# Antibody design against Fe2+ transport system protein A

The target is Fe2+ transport system protein A from Rhodospirillales.

Target sequence: MLVKGGQLLKVIEGTDVPTLASLKKGEQGYIREIGGDSTLKRKLLSMGIVKGVQVSVSHTAPLGDPRIYTLLGYDLSLRNDEAQTITVDLTKD

Starting antibody Fv, numbered sequentially along each chain: VH: EVQLVQSGGGLVQPGRSLRLSCTASGFTFKDYLISWVRQAPGKGLEWVGFILNNPYMTTTEYAASVKGRFTISRDDSKSIAYLQMNSLKTEDTAVYYCTRKEEDNYYWGQGTLVTVSS VL: DVVMTQSPLSLPVTPGEPASISCRSSQSLVDSGEFTFLDWYLQKPGQSPQLLIYLVSERASGVPDRFSGSGSGTDFTLKISRVEAEDVGVYYCMQRQFPLIFTFGPGTKVDIK

This is the structural model for those sequences.
């Protein structure tokens, strides 16, 4: 186990892309790709959740699931199994 | 500083139309949902609707009391939100506010009075 | 769709006394995620509304701790432990449980008497 720059660097290499579920409270990301089934994808797209949109975690339920994500000036509650299908970039570039 | 400056109100007769404007500054307008809320004289707040843009689509929704008569639009290049009110009724008389939510706060325009009277 | 009601609609108070305002929704405000998007606003005379409480019980920035919110499902309460003269105005509950759809209660007017 390796810690570098205050981040945990475990042997999860080459394939570990951050998701909404991996963000911590107060952290932000930019939507990269929306996975999941077509029903969930359509719902999220209709609410404006698309590539490039900035999203942050504003609140977490006591058991760690679900969490509130703030984007586009509104709040959306997502279960962790929903959020893990949505990949993010941690920087805008 | 975030500002929402409103214009376009006035006195109109029932059945006529009016367009309200909400000009934004101090934030990246295109990235935010803009809502409209109204308050009839001496009455409570009533949500009217919202508009949200992204590069692929525009999403709007309206309260049942205005659906089919009111249209919300926006011009992101000018940072202006619009409320087009058609087929106005006396019940539409109110102060109209545009609003934008931020984390644990809301920014409100100064309000625009619309009076629908014969 | 969702109808919000409040009780009482008028609440005369004496400074220093507690006050309690009830809000009821026609539909349960419990989503599968256990969050309840129920907010409270205060509109002081001549001012735009200001947020007091969000997510049932979370105080907005700068809101004194004499304000508290509670409740679940269809029944919610705003309490003021000791009313001050500056607390006069109309208190609204508002639901945003169904994303992008917002509904205000009719308001409770709090006056000094």

All structures and outcomes here are a structural model's predictions, unverified by experiment.

## Trial 1

With heavy-chain L52→Y and light-chain S32→E/E34→Y, the binder is predicted to bind about as strongly as before. Heavy-chain Y52 rests on target L72, as the leucine did. Light-chain Y34 settles against target A61, P62 and P66, but position 32 loses its backbone hydrogen bond to target R79. Gain and loss may cancel, and the starting design remains the running best.

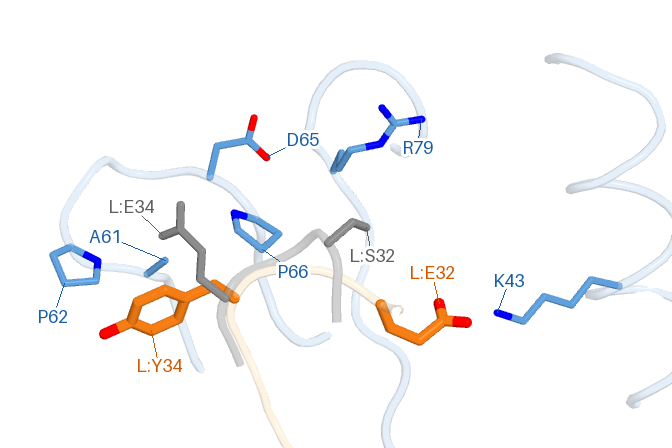
Light-chain S32→E/E34→Y near target A61, P62, P66 and R79, with old side chains gray, new ones orange and target residues blue. Throughout, dashed lines are the polar contacts of just the one model drawn; the text goes by what most predictions agree on, which may be fewer bonds.

## Trial 2

Per the model, binding after heavy-chain T59→Q and light-chain L55→V/R96→H moves downward relative to the running best. The variant cannot be placed reliably, so only the old contacts offer clues. Light-chain L55 lay against target H59 and I68, and light-chain R96 formed a salt bridge with target D75. Histidine, shorter and mostly uncharged, is probably a poor substitute there.

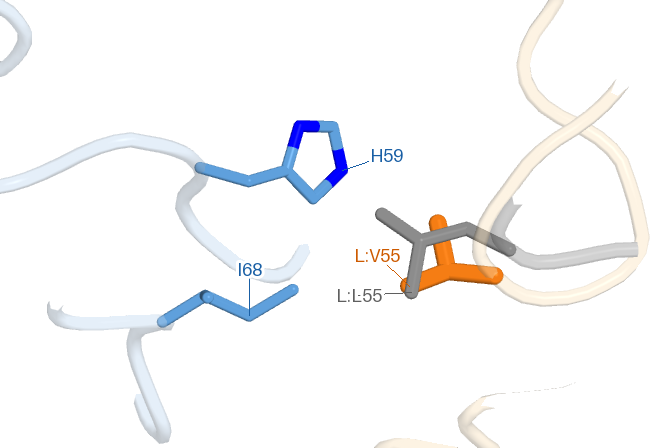
Light-chain L55→V beside target H59 and I68.

## Trial 3

Summary for heavy-chain E102→Y and light-chain G33→V/F35→Y: a large predicted improvement, and the new running best. Light-chain V33 sits against target P66 and R79, which glycine only grazed. Light-chain Y35 keeps the ring's contacts with target H59–A61 and P66–I68, and adds hydrogen bonds to the T60 and A61 backbone. Heavy-chain position 102 has no lasting contact either way. The light-chain gains are the likelier cause, though neither is isolated.

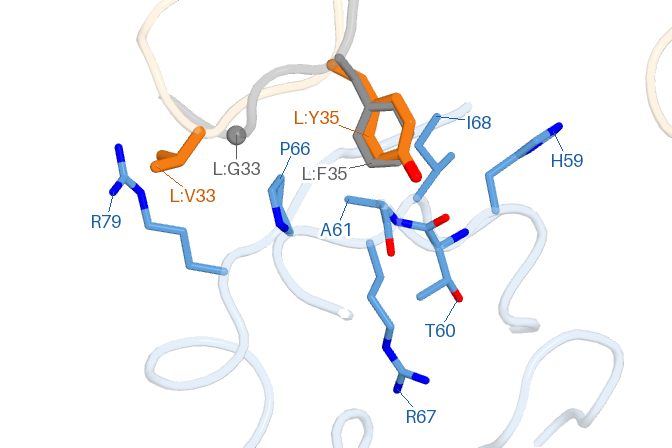
Light-chain G33→V/F35→Y among target H59–A61, P66–I68 and R79.

## Trial 4

With heavy-chain Y32→N/N54→T and light-chain V33→G, the binder is expected to bind less strongly. Heavy-chain N32 retains target G73 but lets go of L72. Heavy-chain T54 lacks asparagine's hydrogen bond to the target G48 backbone and its contact with V50. Light-chain G33 gives up target P66 and R79. Any of these losses could contribute.

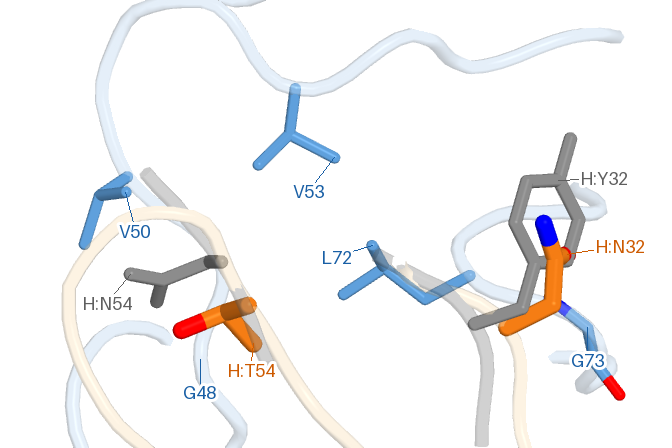
Heavy-chain Y32→N/N54→T near target G48, V50, L72 and G73.

## Trial 5

Modelled binding after heavy-chain Y32→K/P55→L and light-chain L100→I falls sharply, with no dependable placement on the target. Heavy-chain Y32 had covered target L72 and G73, and light-chain L100 had met target Y74. Heavy-chain P55 only brushed target V50 and V53, but its rigid ring may help shape the loop.

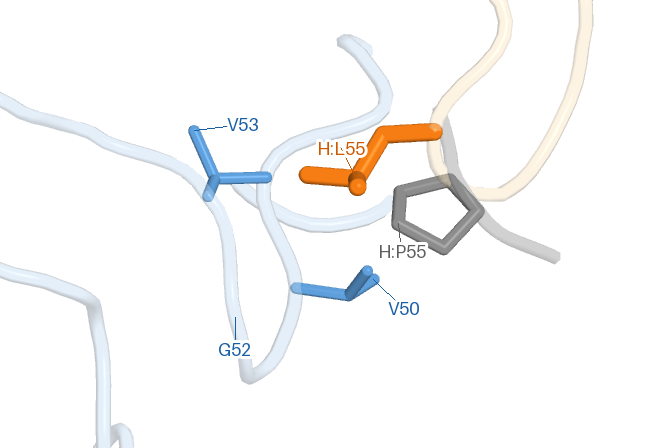
Heavy-chain P55→L near target V50 and V53.

## Trial 6

Summary for heavy-chain N54→Q/K101→R and light-chain P99→F: a large predicted setback. The binding orientation becomes uncertain. Previously, heavy-chain N54 hydrogen-bonded to target G48, heavy-chain K101 paired with target D75, and light-chain P99 touched target M47. Every replacement is larger, so crowding is plausible even where polarity or charge is preserved.

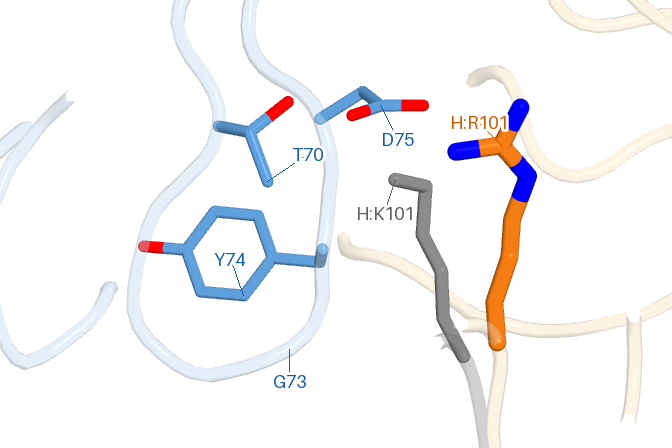
Heavy-chain K101→R near target G73, Y74 and D75, laid onto the earlier design's pose.

## Trial 7

If the binder is changed by heavy-chain D31→P/N53→Y/N54→T, it is predicted to bind less strongly. Positions 31 and 53 only skim target L72, before and after. T54 trades target V50 for L72 and again lacks the hydrogen bond to G48. That loss may matter, and a new hydrogen bond from light-chain Y35 to target H59 does not rescue the variant.

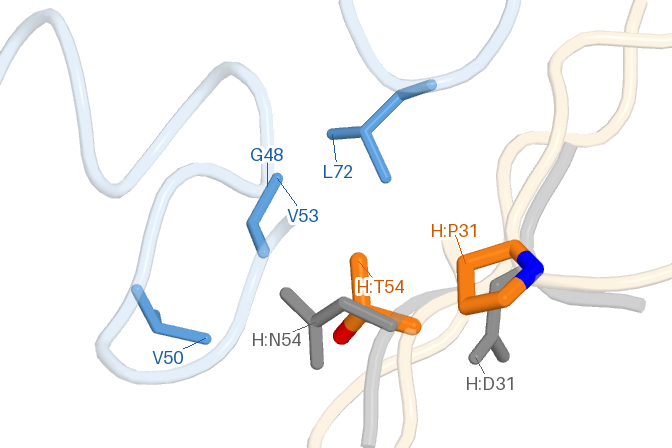
Heavy-chain D31→P/N54→T near target G48, V50 and L72.

## Trial 8

Per the model, binding after heavy-chain P55→F and light-chain V33→F/F37→L moves steeply downward, and no trustworthy complex emerges. Light-chain F37 had spanned target I68, D75 and S77, which leucine may cover less well. Phenylalanine could also be too bulky where light-chain V33 met target P66 and R79.

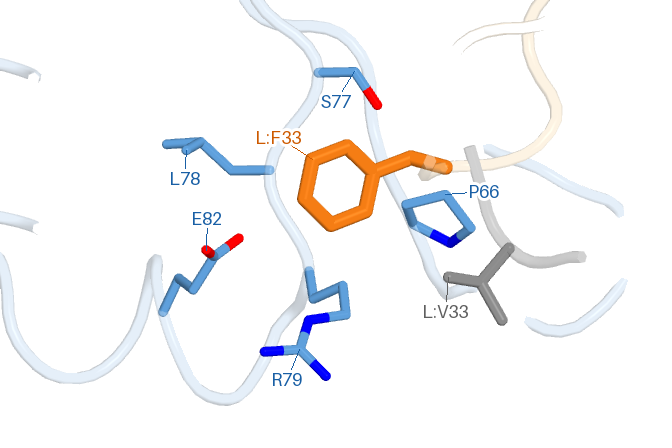
Light-chain V33→F beside target P66 and S77–R79.

## Trial 9

Summary for heavy-chain K101→Y and light-chain Y35→G/F37→Y: a major predicted setback. The model cannot settle on an arrangement. The changes remove heavy-chain K101's charge opposite target D75 and light-chain Y35's broadly contacting ring, while adding a hydroxyl to the ring beside target I68. Their separate effects are unknown.

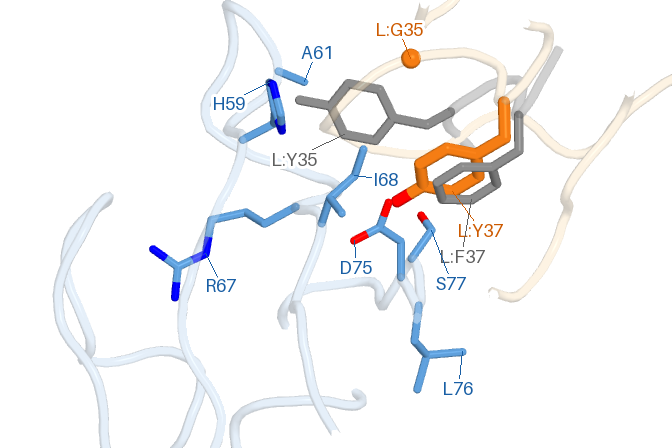
Light-chain Y35→G/F37→Y near target H59, I68, D75 and S77, laid onto the earlier design's pose.

## Trial 10

With heavy-chain Y32→H/L33→Y/D104→T, the binder is expected to bind far less strongly, and its position is unresolved. Y32 had lain against target L72 and G73, L33 had shared a backbone hydrogen bond with target L72, and D104 had just reached target H59. A backbone bond needs no particular side chain, but a bulky tyrosine might disturb its geometry.

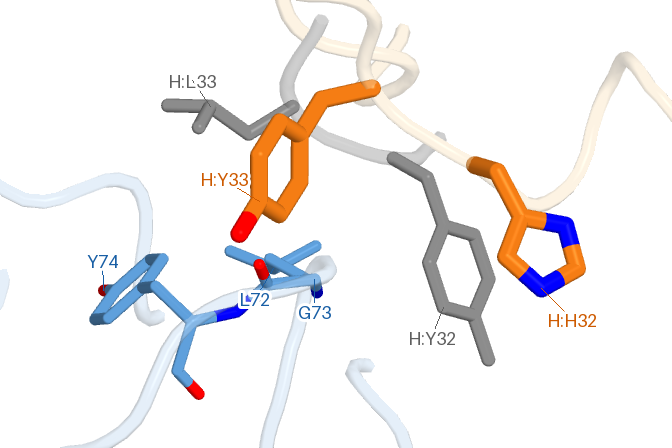
Heavy-chain Y32→H/L33→Y near target L72–Y74, laid onto the earlier design's pose.

## Trial 11

Computed binding after heavy-chain F29→S/Y32→R and light-chain E58→K moves upward, making this the running best. Light-chain K58 reaches target H59, whereas the glutamate had no stable contact. Heavy-chain R32 keeps target L72, perhaps through its long aliphatic stem, but loses G73. Heavy-chain position 29 stays off the interface. The added H59 contact may help, though the credit cannot be divided.

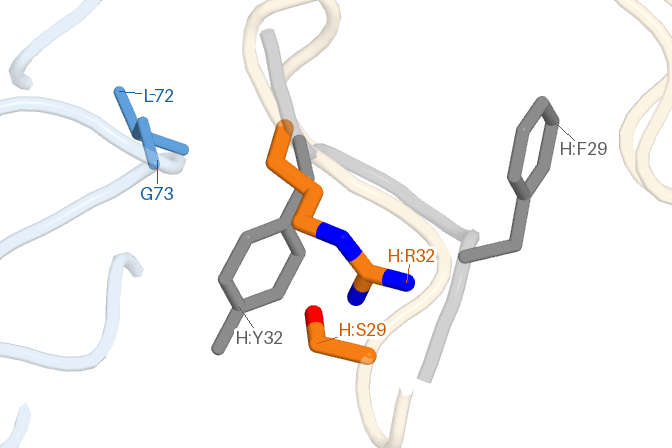
Heavy-chain F29→S/Y32→R, shown with target L72 and G73.

## Trial 12

Summary for light-chain E34→G/F98→D/L100→F: a predicted improvement, carried forward as the running best. F100 meets target M47 and Y74 as leucine did, and its ring may suit these sulfur-bearing and aromatic neighbors better. Position 98 makes no lasting contact, and G34 gives up target A61.

Glycine's flexibility may let its loop resettle. Light-chain D31 gains a hydrogen bond to target S77, and light-chain V33 adds target S77 and L78. Light-chain Y35 loses its bond to target T60 and its packing against A61.

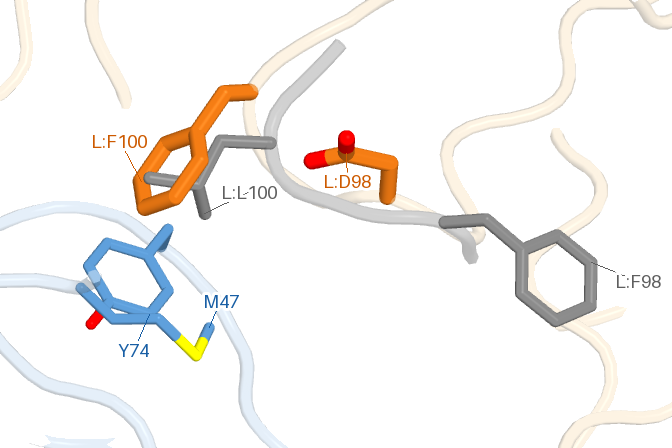
Light-chain F98→D/L100→F, shown with target M47 and Y74.

## Trial 13

With heavy-chain N53→D/N54→M and light-chain V33→G, the binder is predicted to bind much less strongly. Heavy-chain M54 touches target M47 and G48, but its side chain cannot donate asparagine's hydrogen bond. Heavy-chain D53 remains peripheral, while heavy-chain L33 and L52 lose their hold on target L72. Light-chain G33 only grazes the patch valine filled. Both chains appear to loosen.

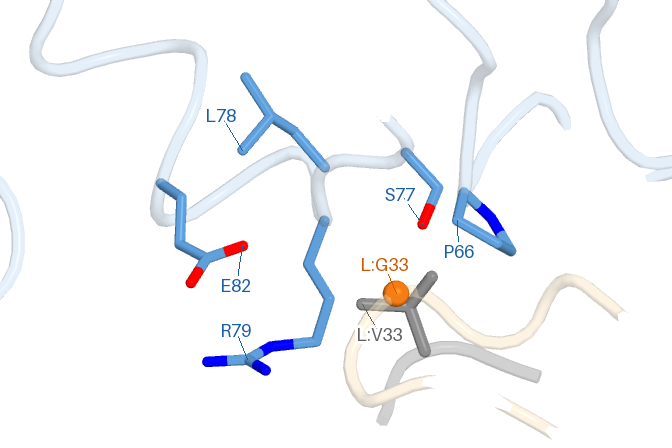
Light-chain V33→G beside target P66 and S77–R79.

## Trial 14

Per the model, binding after heavy-chain D31→H/L52→I and light-chain V33→I drops far below the running best. Heavy-chain H31 stays marginal, heavy-chain I52 keeps target L72 and adds Y74, and light-chain I33 matches valine's contacts. The contacts do not explain the drop.

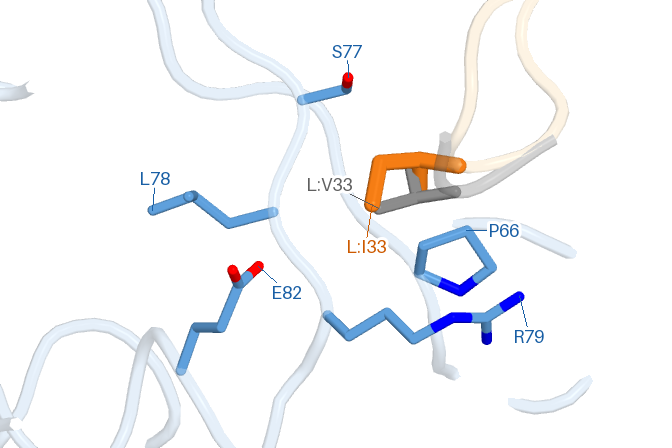
Light-chain V33→I beside target P66 and S77–R79.

## Trial 15

Summary for heavy-chain Y56→L and light-chain L55→P/F100→Y: a large predicted setback, with no reliable binding geometry. Heavy-chain Y56 had covered target V50, and light-chain L55 had met target I68. Proline may distort the latter loop, and a hydroxyl at light-chain position 100 may fit poorly between target M47 and Y74.

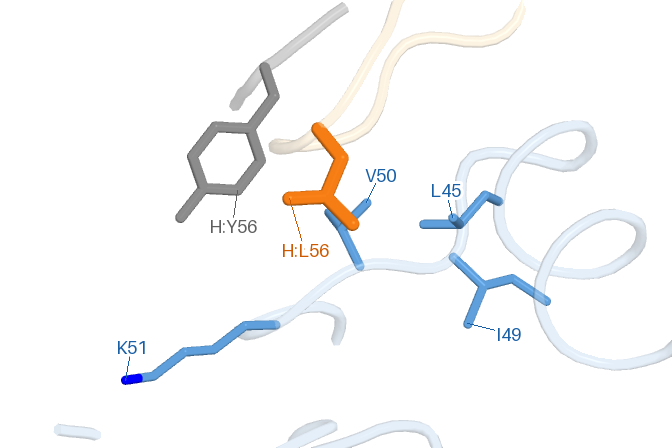
Heavy-chain Y56→L near target I49, V50 and K51, laid onto the earlier design's pose.

## Trial 16

With heavy-chain L33→F and light-chain L55→I/K58→H, the binder is expected to bind less strongly. Heavy-chain F33 keeps its backbone bond to target L72 and adds Y74. Light-chain I55 retains target I68, and light-chain H58 gains a hydrogen bond to target H59. However, heavy-chain N54 leaves target V50 and light-chain P99 leaves target M47, suggesting that local gains come with a shifted fit.

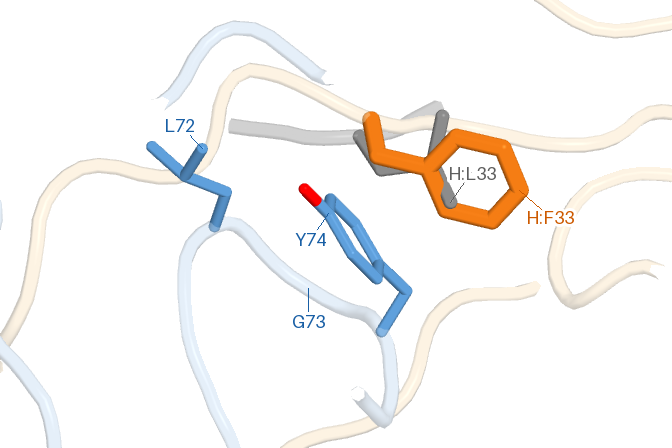
Heavy-chain L33→F beside target L72–Y74.

## Trial 17

Modelled binding after heavy-chain D31→Y/R32→N and light-chain Y35→F moves neither up nor down appreciably, so the running best stands. Heavy-chain Y31 remains peripheral, and heavy-chain N32 loses arginine's backbone bond and close contact with target L72. Light-chain F35 keeps the ring's packing without tyrosine's hydrogen bonds, which suggests the ring matters more than the hydroxyl here.

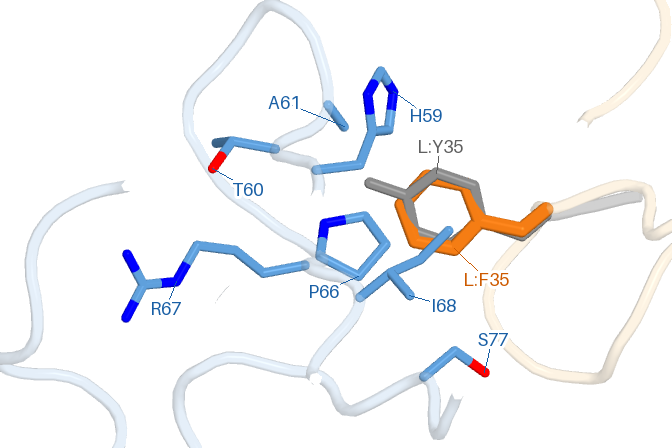
Light-chain Y35→F among target H59, A61, P66–I68 and S77.

## Final design

The overall best comes from trial 12 and is predicted to bind far better than the start, with a confidently modelled interface. It carries heavy-chain F29→S/Y32→R/E102→Y and light-chain G33→V/E34→G/F35→Y/E58→K/F98→D/L100→F.

Final sequence: VH: EVQLVQSGGGLVQPGRSLRLSCTASGFTSKDRLISWVRQAPGKGLEWVGFILNNPYMTTTEYAASVKGRFTISRDDSKSIAYLQMNSLKTEDTAVYYCTRKYEDNYYWGQGTLVTVSS VL: DVVMTQSPLSLPVTPGEPASISCRSSQSLVDSVGYTFLDWYLQKPGQSPQLLIYLVSKRASGVPDRFSGSGSGTDFTLKISRVEAEDVGVYYCMQRQDPFIFTFGPGTKVDIK

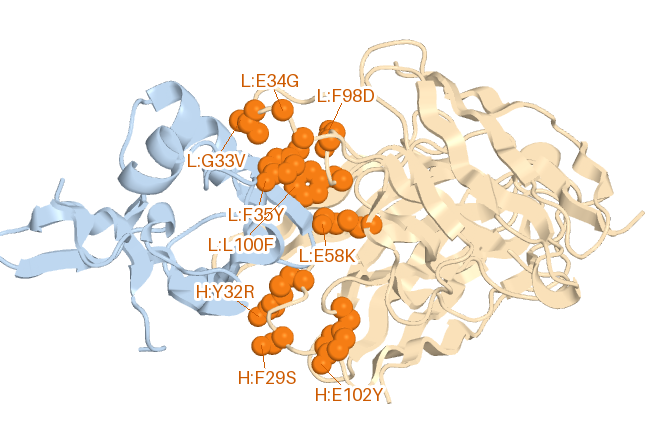
The final complex, with the target pale blue, the binder pale orange and side chains that differ from the start as orange spheres.

## What the target wants

Changes were always tested in groups, so individual preferences are inferences. On the light chain, the predictions favor an aromatic ring at 35 against target H59 and P66–I68, and valine at 33 against target P66 and S77–R79. They also favor F37 and L55 beside target I68, K58 beside target H59, and P99 and F100 over target M47 and Y74.

Target D75 appears to want positive partners, supplied by heavy-chain K101 and light-chain R96. Target L72 is held by backbone hydrogen bonds from heavy-chain R32 and L33, with nonpolar support from heavy-chain L52. Heavy-chain N54 hydrogen-bonds to the target G48 backbone and joins heavy-chain Y56 against target V50.

The predictions argue against replacing heavy-chain N54, P55 or either partner of target D75, putting a ring at heavy-chain 33, and shrinking or enlarging light-chain V33. Neither a conservative substitution nor an extra contact guarantees that predicted binding holds.